# Mutating a nanobody against a Stenotrophomonas DUF5071 protein

The surface this nanobody covered was almost entirely helical, with hydrophobic patches set among polar and charged side chains. It belongs to the target, a DUF5071 domain-containing protein from Stenotrophomonas. All structures and effects below came from computational prediction, and none was measured.

Target sequence: MADDELRDAIINGIRTLLLSEPECREGMAQWNSDAATIKRLMMLDRGAVGVPHELWHYLDDVDIRVKDRDYAKAQIEHVEDLIRQWTSCNE

Starting nanobody: QVQLQESGGGLVQAGGSLRLSCAASGNPEDLNILGWYRQAPGKEREFVAAITWGGKTNYADSVKGRFTISRDNAKNTVYLQMNSLKPEDTAVYYCASGIGLYWGQGTQVTVSS

Here is the predicted structure of the unmutated complex.
Amino acid sequence: MADDELRDAIINGIRTLLLSEPECREGMAQWNSDAATIKRLMMLDRGAVGVPHELWHYLDDVDIRVKDRDYAKAQIEHVEDLIRQWTSCNE
Amino acid sequence: QVQLQESGGGLVQAGGSLRLSCAASGNPEDLNILGWYRQAPGKEREFVAAITWGGKTNYADSVKGRFTISRDNAKNTVYLQMNSLKPEDTAVYYCASGIGLYWGQGTQVTVSS
């Protein structure tokens, strides 16, 4: 997979997950399964794509976000800003 | 392993509609996110749409409002309803799982003006 294709796949995967955030514990298992798919994409990066470290935290923190809505709001806003910047700057 | 088989491609006039289908099988964890990519001649493959197991959807800007992705979880089948087709939509359309970890062989869509 070319580096540009991999970056776009990761970005679109993150956007898909942002639209499906669980509101409570009942959605977490499916969300984590979807997140594992995106982590496998991110593991394909050998350094050239430059995956922001914050995306790993986002994918790992759903249990915290379900319990702490202020943390969730702040992290989600940060990830949304990050994705916008990553899409713009890598052009 | 994942197996993906596309169908429903063909020749259609601009403004027309087509519905693509993709039968998916394999490890359930690899089928949670299904989607479509496309590749026009001489261009890089591009994202079209994705759908989660729970039905949440994401679309490329170029197809929003014209294409609709859906899935039948009982059949492990994903669909792409393509309306208001344009010549620019001409491409090989690939079913994908895992946001591009696995791909089918593709189905040709040709939109004539």
């Amino acid at each position: 997979m070319a580096d540009d294709e991999l970056r776009d796949a990761i970005i679109n995967g993150i956007r898909t997950l942002l639209l499906s955030e669980p509101e409570c514990r009942e959605g977490m298992a499916q969300w984590n399964s979807d997140a594992a798919t995106i982590k496998r994409l991110m593991m394909l990066d050998r350094g050239a794509v430059g995956v922001p470290h914050e995306l790993w935290h986002y994918l790992d923190d759903v249990d915290i976000r379900v319990k702490d809505r202020d943390y969730a709001k702040a992290q989600i806003e940060h990830v949304e800003d990050l994705i916008r910047q990553w899409t713009s700057c890598n052009e | 392993q994942v197996q993906l088989q596309e169908s429903g491609g063909g020749l259609v006039q601009a403004g027309g509609s087509l519905r693509l289908s993709c039968a998916a099988s394999g490890n359930p964890e690899d089928l949670n996110i299904l989607g479509w990519y496309r590749q026009a001649p001489g261009k890089e493959r591009e994202f079209v749409a994705a759908i989660t197991w729970g039905g949440k959807t994401n679309y490329a800007d170029s197809v929003k409002g014209r294409f609709t992705i859906s899935r039948d979880n009982a059949k492990n089948t994903v669909y792409l309803q393509m309306n208001s087709l344009k010549p620019e939509d001409t491409a090989v359309y690939y079913c994908a799982s895992g946001i591009g970890l696995y791909w089918g062989q593709g189905t040709q869509v040709t939109v004539s003006s």

Numbering is sequential along each chain rather than by an antibody scheme. Residues belong to the binder unless labelled as the target's.

At the start, CDR1 lay against target Gln30, Ser33, Asp34 and Arg40, and CDR2 reached target Asn12, Thr16, Ser20 and Gln30. CDR3 covered target Ala9, Gly13, Arg40 and Leu41. Each design was built from, and compared with, the best so far, called the working design.

## Trp53 to Arg, Gly54 to Asn, Thr57 to Ala

In CDR2, Trp53 rested on target Gln30, Gly54 had no consistent contact, and Thr57 grazed target Leu19. For predicted binding, the combination was strongly beneficial, and it became the working design.

Arg53 stayed on target Gln30, Asn54 brushed it, and Ala57 still grazed target Leu19. Elsewhere, framework Arg45 gained a salt bridge to target Glu5, Asn58 met target Arg15, and Tyr102 hydrogen-bonded to target Arg40. The binder may have seated better overall, but no single mutation could be credited.

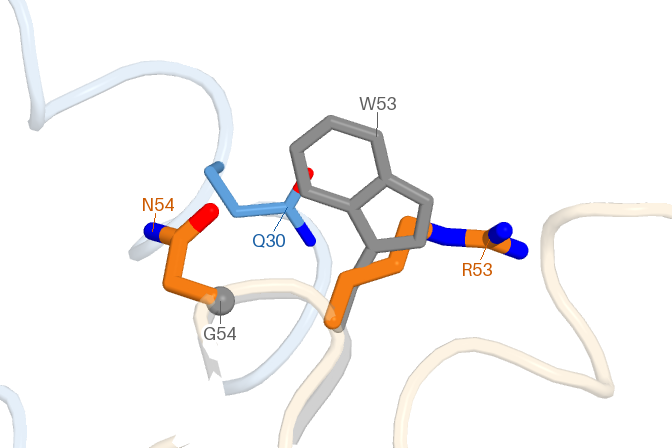
Trp53 to Arg and Gly54 to Asn beside target Gln30, with old side chains gray, new ones orange and target residues blue. Throughout, dashed lines are the polar contacts of just the one model drawn; the discussion ignores those that don't recur across predictions.

## Asn32 to Tyr, Ala50 to Ser, Leu101 to Ile

Asn32 in CDR1 hydrogen-bonded to target Ser33, Ala50 in CDR2 skimmed target Thr16, and Leu101 in CDR3 lay against target Arg40 and Leu41. With these mutations, modelled binding dropped sharply.

The model could not place the binder reliably. Tyrosine may have crowded a small polar site, or isoleucine's branching may have fitted poorly, but the effects were inseparable.

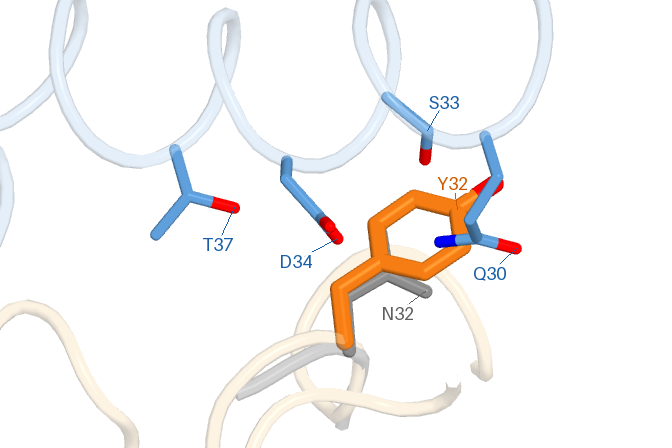
Asn32 to Tyr, laid onto the earlier pose, near target Gln30, Ser33, Asp34 and Thr37.

## Leu101 to Ala

This mutation alone shortened the side chain covering target Arg40 and Leu41. Against the working design, the variant was predicted to bind far more weakly.

Ala101 kept no stable contact and the binder shifted. CDR1 lost its hold on target Ser33, Asp34 and Arg40, with Ile33 moving to target Thr16 and Ser20. Leucine's hydrophobic bulk probably anchored the pose.

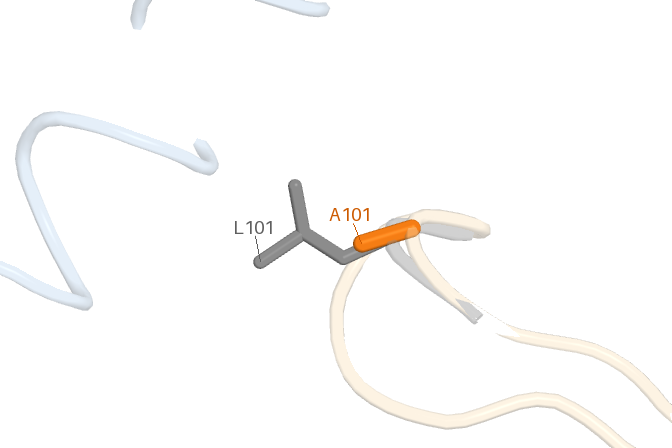
Leu101 to Ala, with the old binder laid onto the new pose and no target residue close enough to draw.

## Lys56 to Tyr

Lys56 in CDR2 lay across target Leu19 and Ser20. The tyrosine version bound more strongly in the model and became the working design.

Tyr56 touched the same pair, while Asn58 lost contact with target Arg15. A flat, uncharged ring plausibly covered the leucine better than a flexible, charged chain.

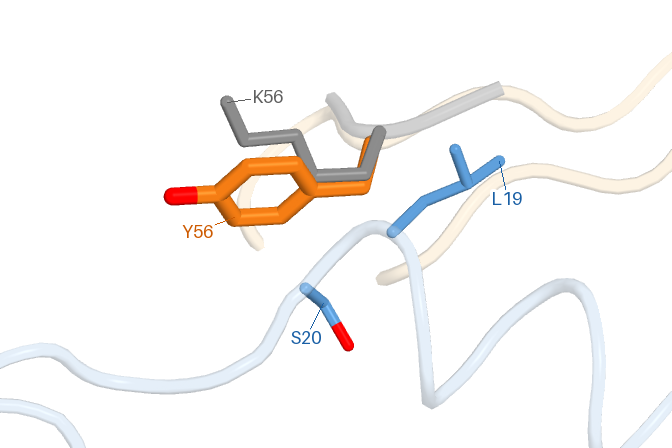
Lys56 to Tyr against target Leu19 and Ser20.

## Thr52 to Ser

Thr52 in CDR2 made only glancing contact with target Thr16 and Asp34. Predicted binding strength with serine was lower than for the working design.

Ser52 kept those light contacts, but Asn58 lost its hydrogen bond to target Thr16 and its packing against target Leu19. Threonine's methyl group may have helped hold the loop in shape.

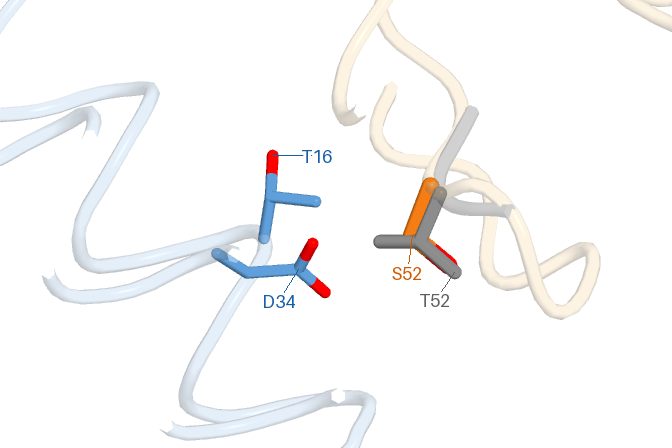
Thr52 to Ser near target Thr16 and Asp34.

## Tyr102 to Phe

Tyr102 in CDR3 hydrogen-bonded to target Arg40. As far as predicted binding went, removing its hydroxyl was neutral, so tyrosine stayed.

Phe102 only brushed the arginine. The bond apparently added little, as is common where water can substitute.

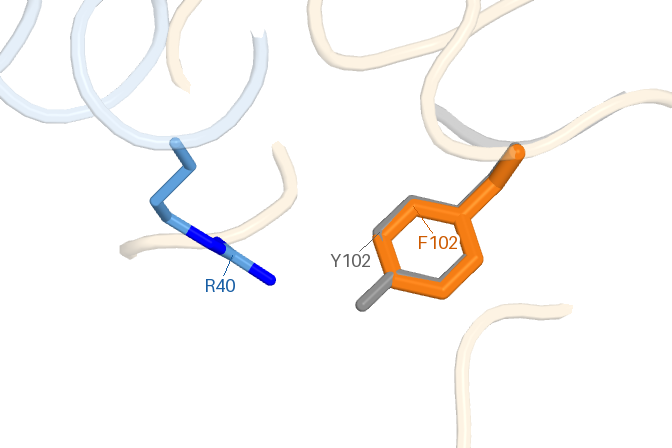
Tyr102 to Phe beside target Arg40.

## Glu29 to Ile

Glu29 in CDR1 just reached target Thr37. With isoleucine there, modelled binding held steady, and the working design was unchanged.

Ile29 grazed target Ser33 and Thr37, probably burying too little surface to matter.

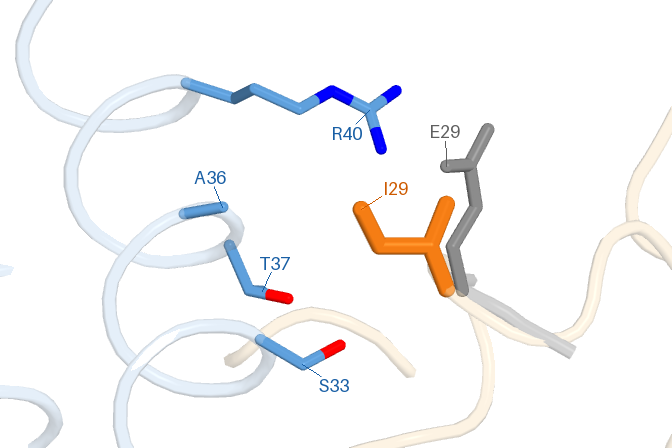
Glu29 to Ile near target Ser33, Ala36, Thr37 and Arg40.

## Tyr56 to Arg

The Tyr56 ring sat on target Leu19 and Ser20. Compared with the working design, the arginine variant was predicted to bind much more weakly.

Arg56 touched target Ser20 and hydrogen-bonded to the backbone of target Leu19, but no longer packed against that leucine. Asn32, Asn58 and Tyr102 lost hydrogen bonds to target Gln30, Asn12 and Arg40, respectively. One new polar contact seemed a poor trade for the ring's coverage.

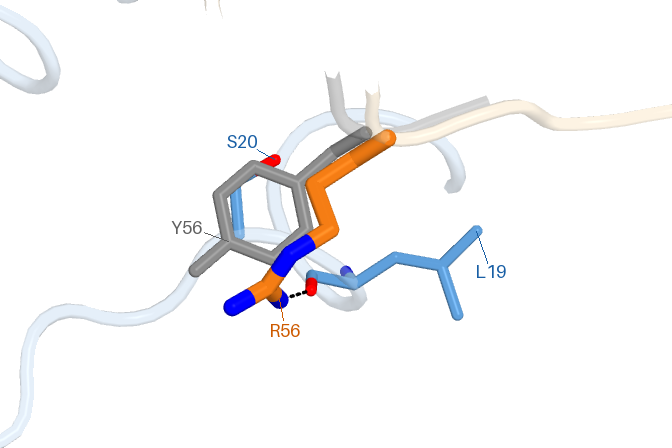
Tyr56 to Arg at target Leu19 and Ser20.

## Glu29 to Ser

Here a small polar residue replaced Glu29, at the fringe of target Thr37. This binder was computed to bind about as strongly as the working design and was not kept.

Ser29 skimmed target Thr37 and Arg40. With acidic, hydrophobic and small polar side chains performing alike, the position looked peripheral.

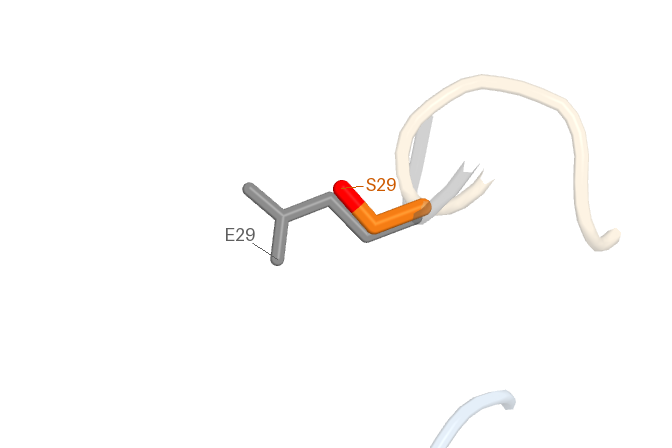
Glu29 to Ser, with no target residue close enough to draw.

## Tyr56 to Leu

Leucine replaced the ring spanning target Leu19 and Ser20. Predicted binding strength came out far below that of the working design.

Leu56 packed only against target Ser20. Ile99 gained target Ile38, but Asn32 lost its bond to target Gln30. Hydrophobicity alone seemed insufficient, and tyrosine's reach or flat shape probably mattered.

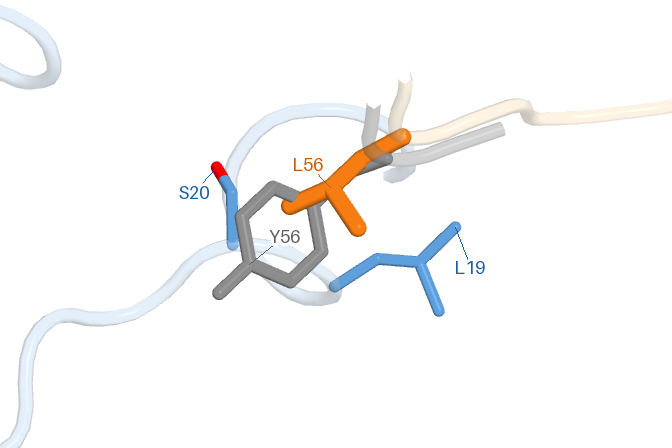
Tyr56 to Leu beside target Leu19 and Ser20.

## Thr52 to Glu, Arg53 to Lys, Tyr56 to Gln

In CDR2, Thr52 grazed target Thr16 and Asp34, Arg53 rested on target Gln30, and Tyr56 covered target Leu19 and Ser20. For modelled binding, this set was severely detrimental.

No dependable pose emerged. Losing the ring and placing glutamate near target Asp34 were both plausible causes.

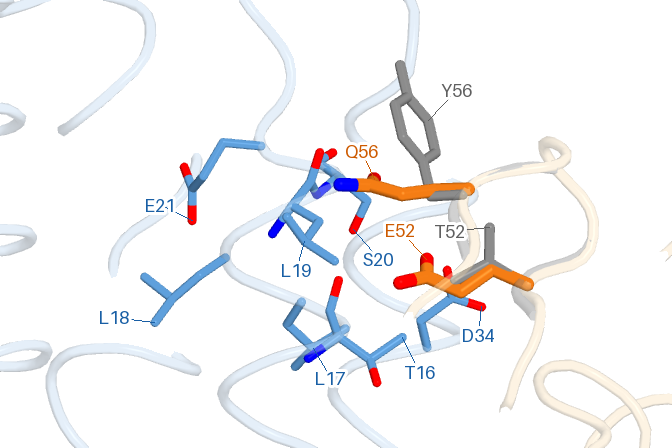
Tyr56 to Gln and Thr52 to Glu, laid onto the earlier pose, near target Thr16, Leu19, Ser20 and Asp34.

## Asn32 to Thr, Ile33 to Lys, Tyr56 to Thr

Asn32 hydrogen-bonded to target Gln30, Ile33 leaned on target Asp34, and Tyr56 lay over target Leu19 and Ser20. With all three replaced, predicted binding fell steeply.

The binder's placement became uncertain. Lysine might have paired with the aspartate, but burying a charge is costly, and the ring was gone too. The cause remained open.

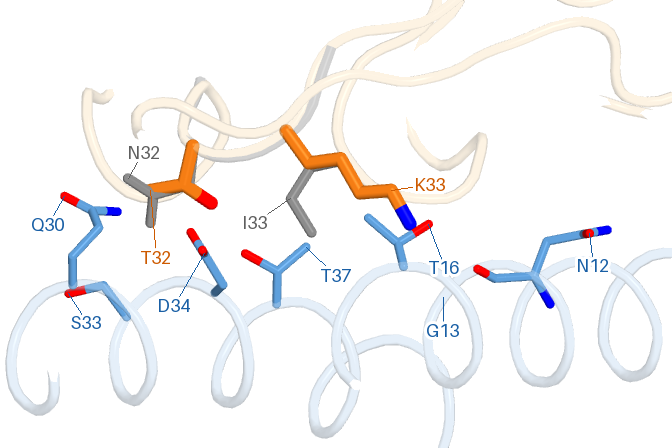
Ile33 to Lys and Asn32 to Thr, laid onto the earlier pose, near target Thr16, Gln30, Ser33 and Asp34.

## Gly98 to Lys

Gly98 in CDR3 lightly touched target Thr37 and Leu41. Next to the working design, the lysine variant bound far more weakly in the model.

Lys98 gained a salt bridge to target Asp34 and a hydrogen bond to target Ser33, and Ile99 reached target Ile38. However, Leu101 and Tyr102 lost their contacts with target Arg40, and Asn32 its bond to target Gln30. Accommodating the long side chain probably displaced its neighbors.

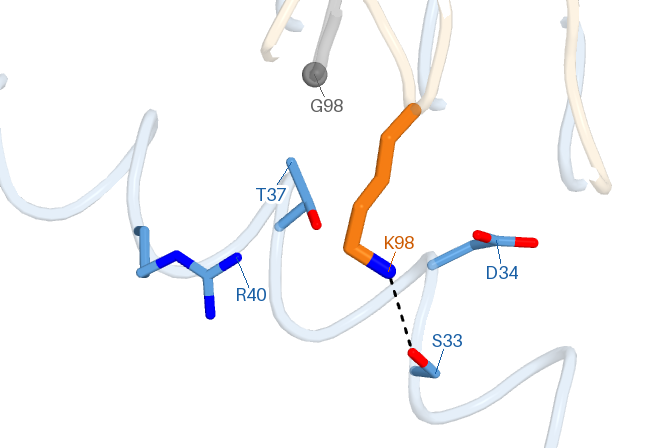
Gly98 to Lys among target Ser33, Asp34, Thr37 and Arg40.

## Asp30 to Glu, Gly98 to Ala, Tyr102 to Phe

Asp30 in CDR1 formed a salt bridge with target Arg40, Tyr102 hydrogen-bonded to it, and Gly98 skimmed target Thr37 and Leu41. This binder was predicted to bind more weakly than the working design.

Glu30 kept the bridge, Ala98 kept the light contacts, and Phe102 lost touch with the target. Since Phe102 alone was neutral, suspicion fell on the other two, though the contacts offered no clear explanation.

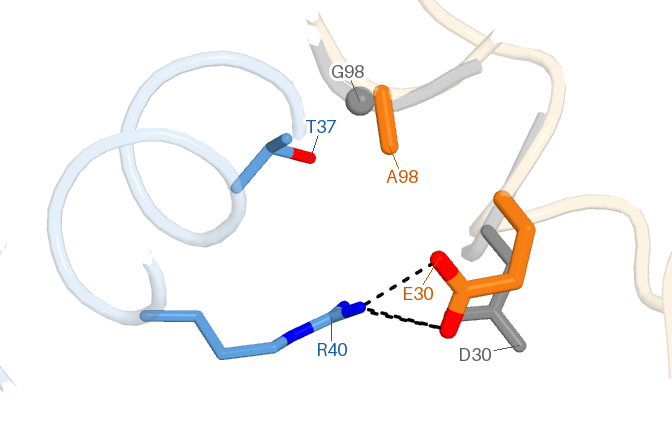
Gly98 to Ala and Asp30 to Glu near target Thr37 and Arg40.

## Ile99 to Phe

Ile99 in CDR3 nestled against target Ala9, Gly13 and Leu41. Predicted binding strength with phenylalanine was higher, making this the working design.

Phe99 kept those contacts and added target Asn12, Thr16 and Ile38. The target's small alanine and glycine probably left a hollow between helices that the ring filled more completely.

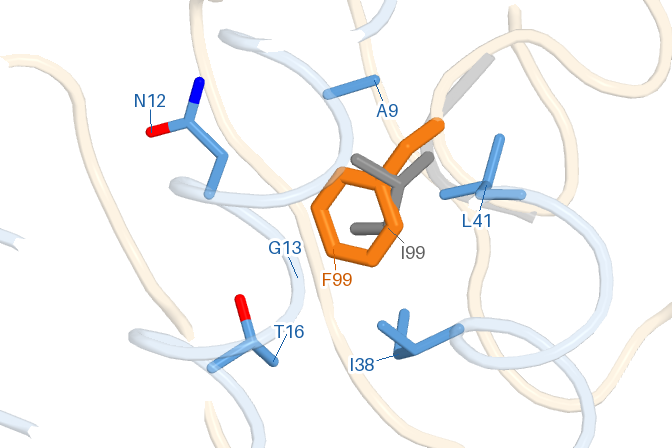
Ile99 to Phe among target Ala9, Asn12, Gly13, Thr16, Ile38 and Leu41.

## Asp30 to Gly, Ile33 to Val, Tyr56 to Phe

Asp30 paired with target Arg40, Ile33 touched target Asp34, and Tyr56 covered target Leu19 and Ser20. For predicted binding, these mutations were highly detrimental.

Val33 and Phe56 kept their contacts, but Gly30 lost the salt bridge. Asn32 switched its hydrogen bond from target Gln30 to Ser33, and Phe99 lost target Ala9 and Asn12. The missing bridge was a likely contributor, although no mutation was isolated.

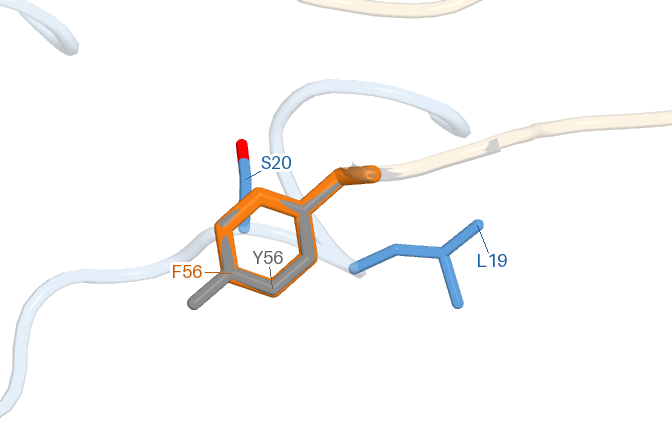
Tyr56 to Phe against target Leu19 and Ser20.

## What the predictions favor

The best design carried Trp53 to Arg, Gly54 to Asn, Lys56 to Tyr, Thr57 to Ala and Ile99 to Phe. Its interface was confidently modelled, and its predicted binding far exceeded that of the starting nanobody.

Final nanobody: QVQLQESGGGLVQAGGSLRLSCAASGNPEDLNILGWYRQAPGKEREFVAAITRNGYANYADSVKGRFTISRDNAKNTVYLQMNSLKPEDTAVYYCASGFGLYWGQGTQVTVSS

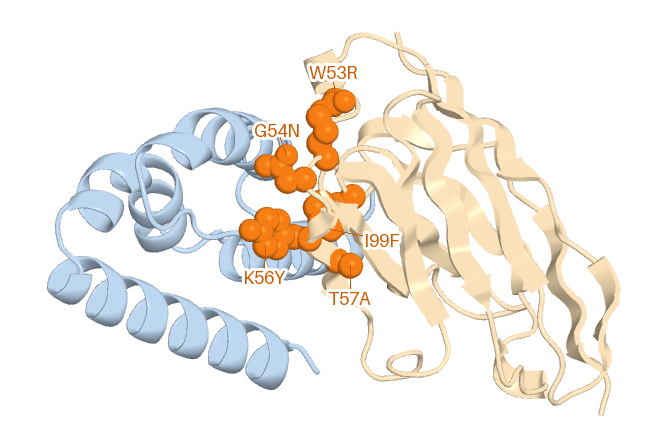
The whole final complex, with the target pale blue, the binder pale orange and side chains that differ from the start as orange spheres.

The predictions favored well-fitted packing at three binder positions: phenylalanine at 99 between the target's helices, leucine at 101 on target Arg40 and Leu41, and tyrosine at 56 over target Leu19 and Ser20.

Around these, the best design kept Asp30 and Arg45 opposite target Arg40 and Glu5, with Asn32 and Asn58 supplying hydrogen bonds. Arg53, Asn54 and Ala57 were supported only as a group. Position 29 and the Tyr102 hydroxyl mattered little.

The predictions argued against shrinking Leu101 or Thr52, swapping Tyr56 for arginine or leucine, and putting a long side chain at Gly98. New polar contacts did not pay when they came at the expense of existing packing.